Antibody Fv variants against an HTH LytTR-type domain-containing protein

The target is an HTH LytTR-type domain-containing protein from Bacilli.

Target sequence: MKLNIIWNKQKEKDCIDIISHPINQKLVTSWQNQWQQTTTLQAIQPTNQRTLLVALTEIEAIETMGHMSKIRLLSGNDLWLQKKLKELTYLESSGFYRINNSTILNIQQISAFSAGQHARLEVFTKNHQRYIVSRHYAKQIKEHLQ

Starting antibody Fv, with VH and VL each numbered sequentially: VH: QVQLQESGPGLVKPSETLSLTCTVSGFSISKYALHWVRQAPGKGLEWLGVIFGDSATQYNTPFTSRLTISVDTSKNQFSLKLSSVTAADTAVYYCARLQDYDIDHWGQGTLVTVSS VL: EIVLTQSPDFQSVTPKEKVTITCRASQSVSDYLHWYQQKPDQSPKLLIKHADESVSGIPSRFSGSGSGTDFTLTINSLEAEDAATYYCQQNYSSPATFGQGTKLEIK

Predicted starting complex, target first:
């Protein structure tokens, strides 16, 4: 089985097309199922501690909170995550990037950005939230927005 | 045996900070969600907030600017601080433990009166 | 915020009678609805968890039912010691909230 990858700047940033012979349908379906299972996080509802599966598409940001993390949902609700931000770098493949020492942001939720002071970047989300991308991360984040 | 016991000053002056401590025994406080609930005299129960794992907190909306819940693992205690109190904050304050998605143990409560 | 409304606020009842207390949520709370008993000058005590699950050490005359928005606590054959205030509580979503309470008195 050969895997050929074609990069096309004309594609939507949130879309991946897989084009293959129909004989590979079972294999590609298994990839799709695995991808769908990795598009959620196990989070904790603070008031009852029950584990929830949360779709990444519903998450605006993940912030440090002591030895745990806090998930900020688009709904305005917060959930708890028993992982530190450094354990979440694998979410970069899903559009979640570290923007400073305390925050990972879902860049698919960014609606606007502008230059900030001291080589920082100011970003605004679709839910009208403002975030500051620190100097260390600003170049990487700006490249993903362009 | 699981036990929770509230302690602190019974009288607090208006505009000052109400400070309470819950001392627990029979379990490790870092492994359970720990709640504060209060009850004004003759009134119903009001949830204040929760702490888990000594740092994960959530507070009831009216209290987000005034309330701090914290843990001292070395003393097996967790605490409540409520700043800028008024007479409306006069209540019996309960600490409580969550187990299996419900509150299974309550402290005996401590009355805090806010008065000049 | 999810508002829980109990009915009735007060009830004066004769021993051995069946008592029902209702709790209505402003939004679905699934089965994350719990019942507590509070006797005068005491802390609350868990009676029924998750709408209908029994709690160890609680007399079998206490039972619960419902899901979603409409819940009922039932006391089959009331005892004199059951004179207390009863609260429903949801912790499905933040903030956790309580009903206003139902006070039972013995005639």
């Amino acid at each position: 089985m050969k895997l050929n990858i074609i990069w096309n700047k004309q594609k939507e940033k949130d879309c991946i097309d897989i084009i293959s012979h129909p004989i590979n349908q079972k294999l590609v379906t298994s990839w799709q199922n695995q991808w769908q299972q990795t598009t959620t996080l196990q989070a904790i509802q603070p008031t009852n501690q029950r584990t929830l599966l949360v779709a990444l598409t519903e998450i605006e940001a993940i912030e440090t909170m002591g030895h745990m993390s806090k998930i900020r949902l688009l709904s305005g609700n917060d959930l708890w995550l028993q992982k530190k931000l450094k354990e979440l770098t694998y979410l970069e493949s899903s559009g979640f990037y570290r923007i400073n020492n305390s925050t990972i942001l879902n860049i698919q939720q960014i609606s606007a950005f502008s230059a900030g002071q001291h080589a920082r970047l100011e970003v605004f989300t679709k839910n009208h939230q403002r975030y500051i991308v620190s100097r260390h991360y600003a170049k990487q984040i700006k490249e993903h927005l362009q | 045996q699981v036990q929770l016991q509230e302690s602190g000053p019974g009288l607090v002056k208006p505009s000052e900070t109400l400070s309470l401590t819950c001392t627990v025994s029979g379990f490790s406080i870092s492994k359970y969600a720990l709640h504060w609930v209060r009850q004004a005299p003759g009134k119903g129960l009001e949830w204040l907030g929760v702490i888990f794992g000594d740092s994960a907190t959530q507070y009831n909306t009216p209290f987000t600017s005034r309330l701090t819940i914290s843990v001292d693992t070395s003393k097996n205690q967790f605490s409540l601080k409520l700043s800028s109190v008024t007479a409306a904050d006069t209540a019996v304050y309960y600490c409580a433990r969550l187990q299996d998605y419900d509150i299974d143990h309550w402290g005996q409560g401590t009355l805090v009166t806010v008065s000049s | 915020e999810i508002v829980l409304t109990q009915s009735p606020d007060f009830q004066s009842v004769t021993p051995k009678e069946k008592v029902t207390i209702t709790c209505r949520a402003s939004q679905s709370v699934s089965d994350y609805l719990h019942w507590y008993q509070q006797k005068p000058d005491q802390s609350p005590k868990l009676l029924i968890k998750h709408a209908d699950e029994s709690v160890s050490g609680i007399p079998s005359r206490f039972s619960g039912s419902g899901s979603g928005t409409d819940f009922t606590l039932t006391i089959n054959s009331l005892e004199a010691e059951d004179a207390a205030t009863y609260y429903c509580q949801q912790n499905y979503s933040s903030p956790a909230t309580f009903g206003q309470g139902t006070k039972l008195e013995i005639k």

All structures and effects on binding described here are computed predictions, not laboratory measurements.

What does VL Y32G do to the starting design? The variant is far inferior by the score, and the starting design stays. In CDR-L1, the tyrosine lies against target N48 and R50 and forms a hydrogen bond to R50. Glycine has no side chain to do either job, and the variant has no reliably predicted binding pose. This suggests that the position needs a side chain able to reach the target.

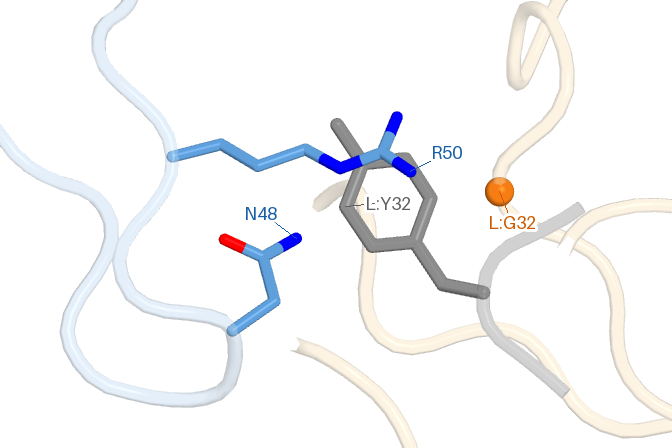
VL Y32G is shown with the old side chain in gray, the new residue in orange, and target N48 and R50 in blue. Dashes in these pictures mark polar contacts in a single prediction; the discussion ignores those that don't recur across predictions.

How does VH S55I / VL Y32W / VL N91Y compare with the start? It is far inferior by the score and is set aside. VH S55 in CDR-H2 only grazes target M65, G66 and H67, whereas VL N91 in CDR-L3 fits against target T47 and N48 and hydrogen bonds to both. After the replacements, the antibody cannot be placed with confidence. Larger rings at VL 32 and 91 may crowd the area around target N48, but this trial cannot separate the three effects.

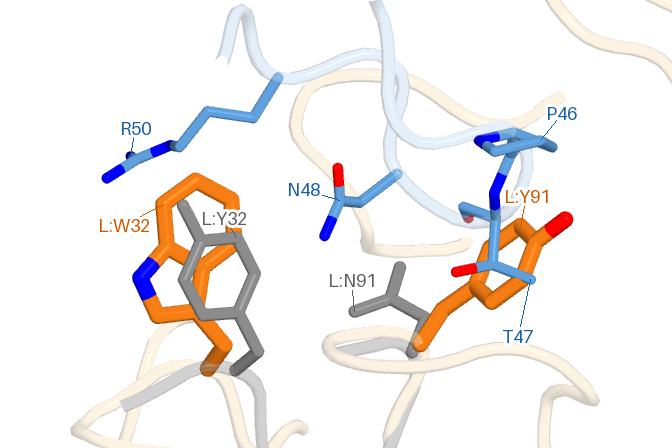
VL Y32W/N91Y is laid onto the earlier design's pose, beside target P46, T47, N48 and R50.

What follows from VH Y101S? By the score, this too is far inferior to the start, which remains the best design so far. The CDR-H3 tyrosine rests against target N48, Q49 and R50, while the serine variant yields no dependable pose. Serine is much shorter and puts a hydroxyl close to the backbone, but the contacts do not establish why it fares so poorly.

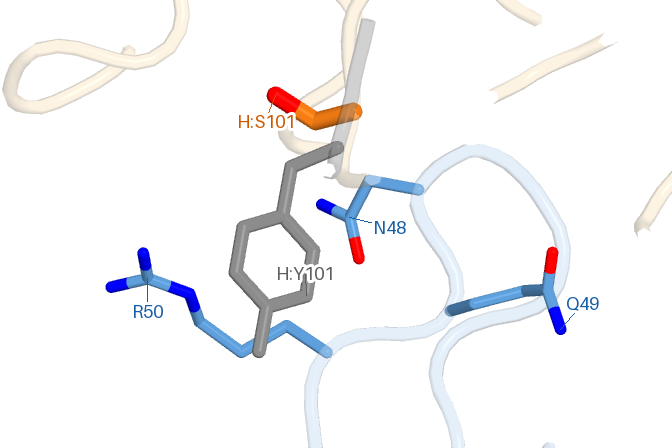
VH Y101S is laid onto the earlier design's pose, with target N48, Q49 and R50.

What about VH Y101G at the same position? It is far superior by the score and becomes the best design so far. The ring's contacts with target N48, Q49 and R50 shrink to a light touch on N48. VH A33 also loses its backbone hydrogen bond to target Q49, and VL A96 its contact with target T47. These losses do not explain the gain. Glycine may allow a loop shape that is harder for tyrosine or serine to adopt, since the serine result argues against small size being enough.

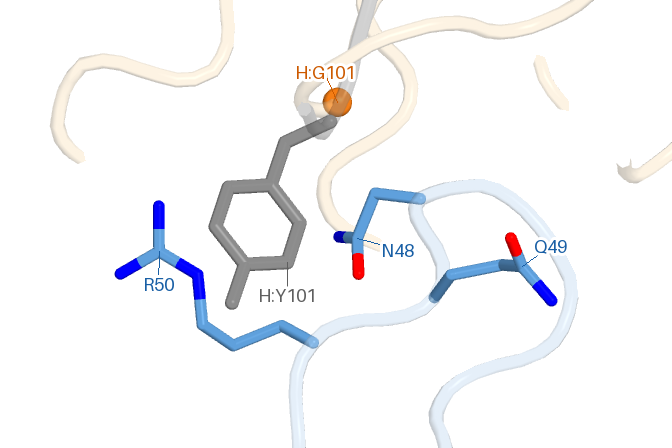
VH Y101G is shown with target N48, Q49 and R50.

With that glycine carried forward, how does VH L98T fare? It is inferior by the score and is not kept. The CDR-H3 leucine packs against target N48 and Q49, and threonine trades this packing for a hydrogen bond to Q49. Elsewhere, VH F52 loses contact with target Q49, and VH Q58 loses a hydrogen bond to the backbone of target D78. The new bond apparently cannot repay these losses; even polar target residues can be well served by a nonpolar neighbor.

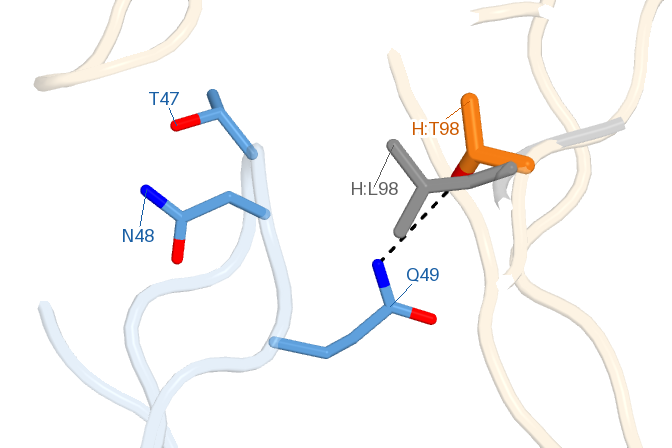
VH L98T appears beside target T47, N48 and Q49.

What is the effect of VH F52L / VH T57F / VL Y92H? The score is about level, so the best design so far is unchanged. At VH 52 in CDR-H2, leucine keeps phenylalanine's contact with target W80 but not with Q49. VH 57 still hydrogen bonds to target W80, and VL 92 to target Q45. Both bonds use the antibody's backbone, which may be why such different side chains are tolerated in this combination.

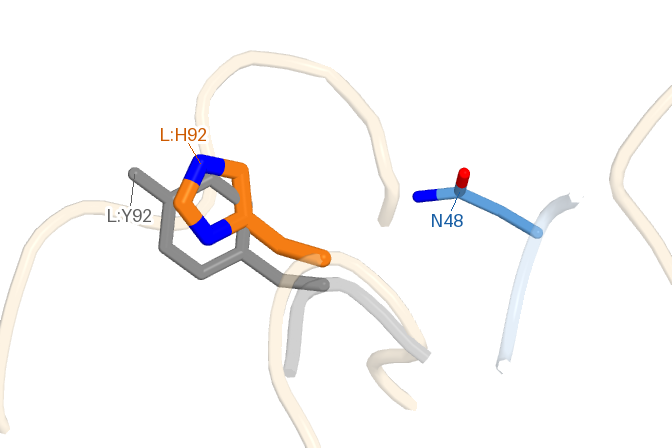
VL Y92H is drawn with target N48.

Where does VH Q58I rank? It is far inferior by the score to the best design so far, and is dropped. The CDR-H2 glutamine touches target P46 and hydrogen bonds to the backbone of target D78. Isoleucine lies against target P46, K70, D78 and W80 but cannot make that bond, and VH V50 loses contact with P46. A branched hydrocarbon beside charged lysine and aspartate probably shields them from water without offering a polar partner.

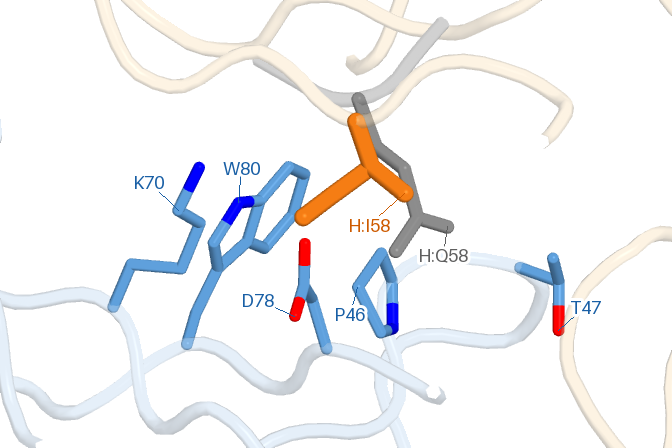
VH Q58I is shown among target P46, T47, K70, D78 and W80.

What comes of VH Q58N / VL Y32N / VL N91D? The variant roughly ties by the score and is not adopted. VH N58 contacts target P46 and W80 without glutamine's bond to D78, and VH F52 loses contact with target Q49. VL N32 hydrogen bonds to target R50 in place of the ring's packing. VL D91 keeps its backbone bonds to target T47 and N48 but loses the side-chain bond to the T47 backbone. Meanwhile, VL D31 gains a salt bridge to target R50, so new polar contacts may offset the losses.

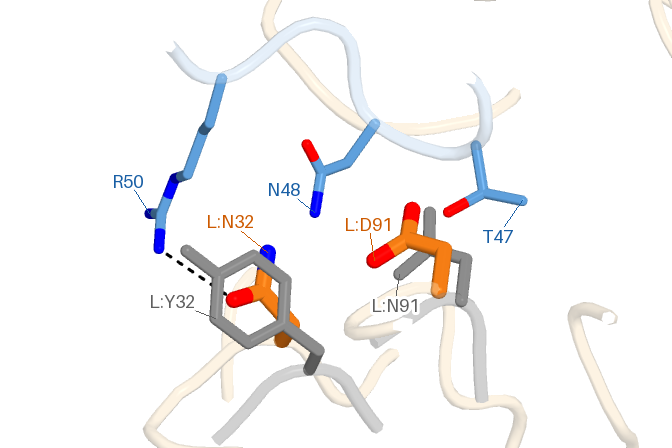
VL Y32N/N91D appears with target T47, N48 and R50.

How does VH Q58W perform? It is inferior by the score, so glutamine stays. Tryptophan rests on target P46 and D78 but gives up the hydrogen bond to the D78 backbone, while VL S94 gains a bond to target Q45. Taken with the isoleucine and asparagine trials, this suggests that a polar amide suits VH 58 better than hydrophobic bulk.

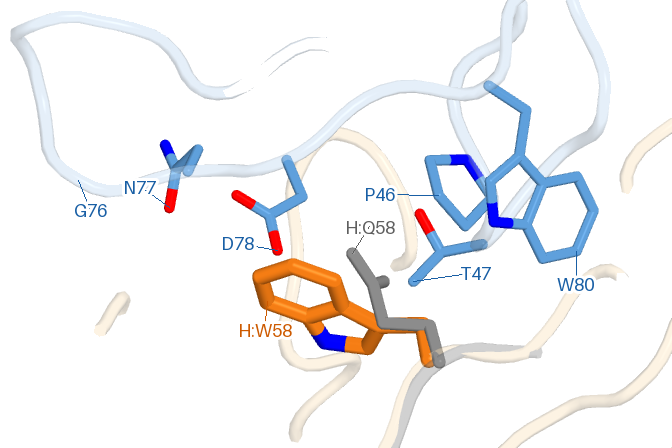
VH Q58W is drawn with target P46, T47, G76, N77, D78 and W80.

What happens with VH V50P? By the score it is inferior, and valine is retained. This CDR-H2 valine meets both target P46 and W80, whereas proline reaches only W80. VH A33 regains its backbone bond to target Q49, evidently without making up the difference. Thinner coverage of the hydrophobic patch may be responsible, as may proline's restriction of the backbone.

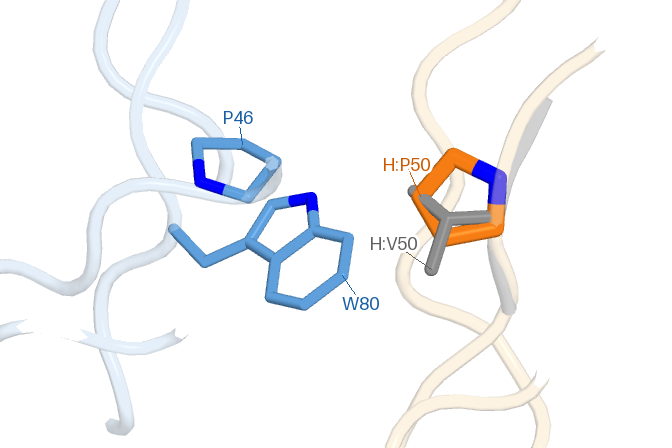
VH V50P is shown beside target P46 and W80.

And what does VL P95T bring? It is superior by the score and joins VH Y101G in the best design so far. The CDR-L3 proline has no consistent target contact, and threonine only brushes target T47. The larger changes lie in CDR-H2: VH S55 gains a hydrogen bond to target H67, and both VH Q58 and the backbone of VH T57 gain bonds to target K70. VH F52 loses contact with target Q49, and VH Q58 its bond to the target D78 backbone. The benefit is plausibly indirect, with a less constrained loop letting the interface settle differently.

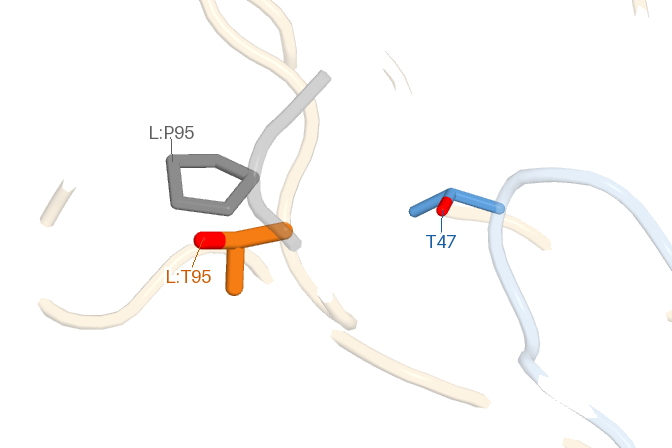
VL P95T appears with target T47.

On this background, how does VH F52Y / VL Y32F / VL Y92P fare? The combination is far inferior by the score and is discarded. Beforehand, VH F52 lies against target W80, VL Y32 contacts target N48 and hydrogen bonds to R50, and the VL Y92 backbone bonds to target Q45. Afterward, no trustworthy pose emerges. Adding a hydroxyl near target W80, removing one near R50, or constraining CDR-L3 with proline could each contribute.

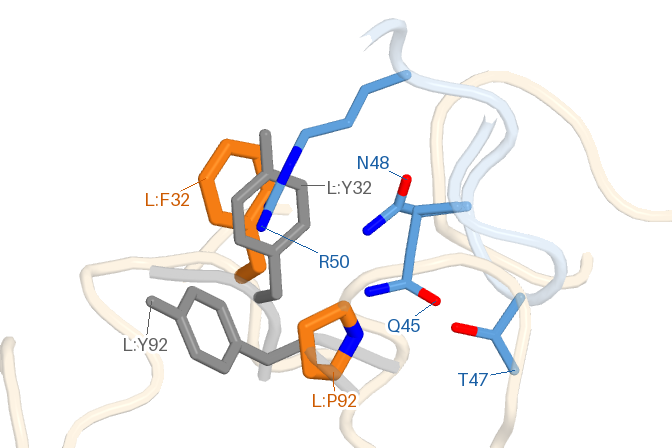
VL Y32F/Y92P is laid onto the earlier design's pose, beside target Q45, T47, N48 and R50.

What does VH T57F / VL Y32K / VL N91Q change? It is also far inferior by the score, leaving the best design so far in place. The original residues hydrogen bond to the target: VH T57 to K70 and W80, VL Y32 to R50, and VL N91 to T47 and N48. The variant's placement is too uncertain to assign contacts. Lysine may repel target R50, and the longer glutamine may misalign the bonding at T47, but no replacement is tested alone.

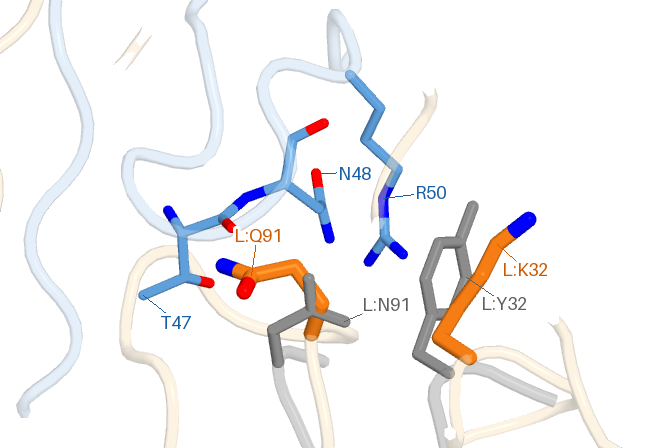
VL Y32K/N91Q is laid onto the earlier design's pose, with target T47, N48 and R50.

How does VH G101Y, restoring the original tyrosine, behave alongside VL T95? It is inferior by the score, so glycine remains. In place of a glancing contact with target N48, the ring again covers N48, Q49 and R50, and VH F52 regains target Q49. VH S55 loses its bond to target H67, while VL S94 trades contact with target P46 and a bond to N77 for a bond to Q45. The ring's added contacts may come at a cost to the fit elsewhere.

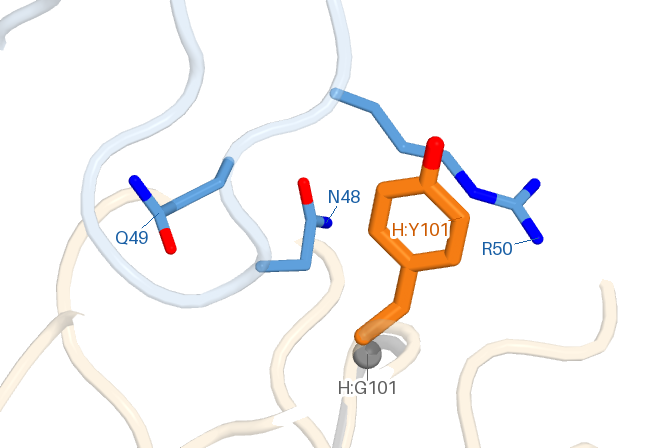
VH G101Y is shown with target N48, Q49 and R50.

What is the result of VH A33F/G101Y/D102V? It is superior by the score and becomes the best design so far. In CDR-H1, alanine contacts only target Q49, whereas phenylalanine spans I44, P46, Q49 and W80. VH Y101 lies against target Q49 and R50, and VH 102 has no lasting target contact as either residue. VH A56 shifts from target M68 to M65, VL N91 gains packing against target N48, and VH S55 loses its bond to target H67. Since VH G101Y alone is inferior, the gain appears to need one or both of its companions. Phenylalanine covering a largely hydrophobic patch is a plausible cause, but an indirect effect of VH D102V cannot be excluded.

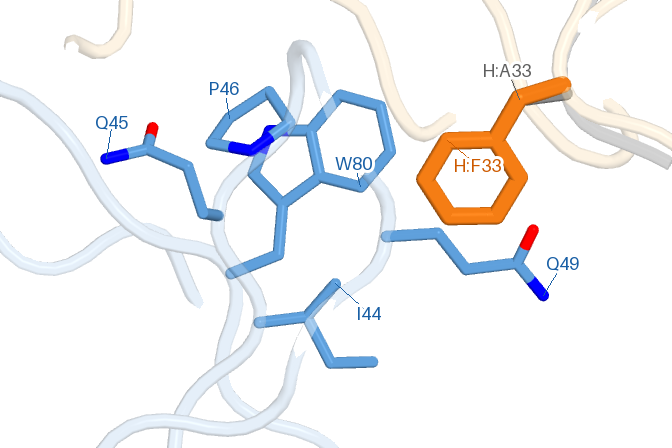
VH A33F is drawn with target I44, Q45, P46, Q49 and W80.

This variant is the best overall, far superior to the start by the score and with a confidently predicted interface. It differs from the start by VH A33F / VH D102V / VL P95T.

Final sequence: VH: QVQLQESGPGLVKPSETLSLTCTVSGFSISKYFLHWVRQAPGKGLEWLGVIFGDSATQYNTPFTSRLTISVDTSKNQFSLKLSSVTAADTAVYYCARLQDYVIDHWGQGTLVTVSS VL: EIVLTQSPDFQSVTPKEKVTITCRASQSVSDYLHWYQQKPDQSPKLLIKHADESVSGIPSRFSGSGSGTDFTLTINSLEAEDAATYYCQQNYSSTATFGQGTKLEIK

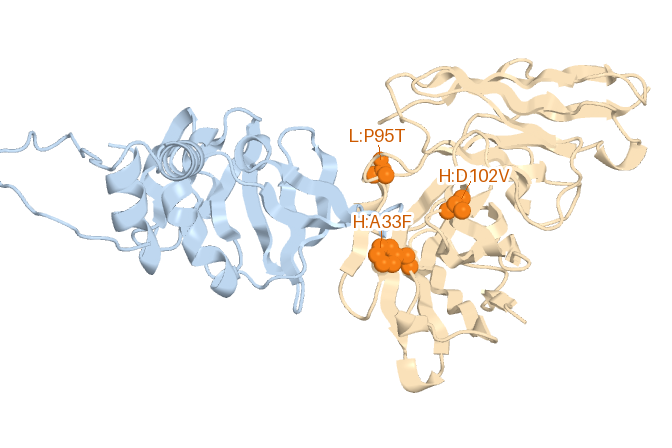
The whole final complex shows the target in pale blue and the antibody in pale orange, with side chains that differ from the start as orange spheres.

For this target, the predictions favor hydrophobic cover over its I44, P46 and W80 patch, supplied by aromatic VH F33 and F52 and compact VH V50 and A56. Beside target K70 and D78, they favor a polar amide at VH 58. Along target Q45 to R50, the modelled interface relies on backbone hydrogen bonds from VL 91 to 94, a short polar side chain at VL 91, a partner for R50 such as tyrosine at VL 32, and packing from VH W47 and L98. Threonine is preferred to proline at VL 95. At VH 101, glycine is preferred in direct comparisons, although tyrosine serves alongside VH F33 and V102.

The predictions disfavor glycine at VL 32, serine at VH 101, threonine at VH 98, proline at VH 50 and hydrophobic bulk at VH 58. They also disfavor the tested combinations that enlarge VL 91 or put proline at VL 92. Throughout, touching more of the target is no guarantee of stronger predicted binding.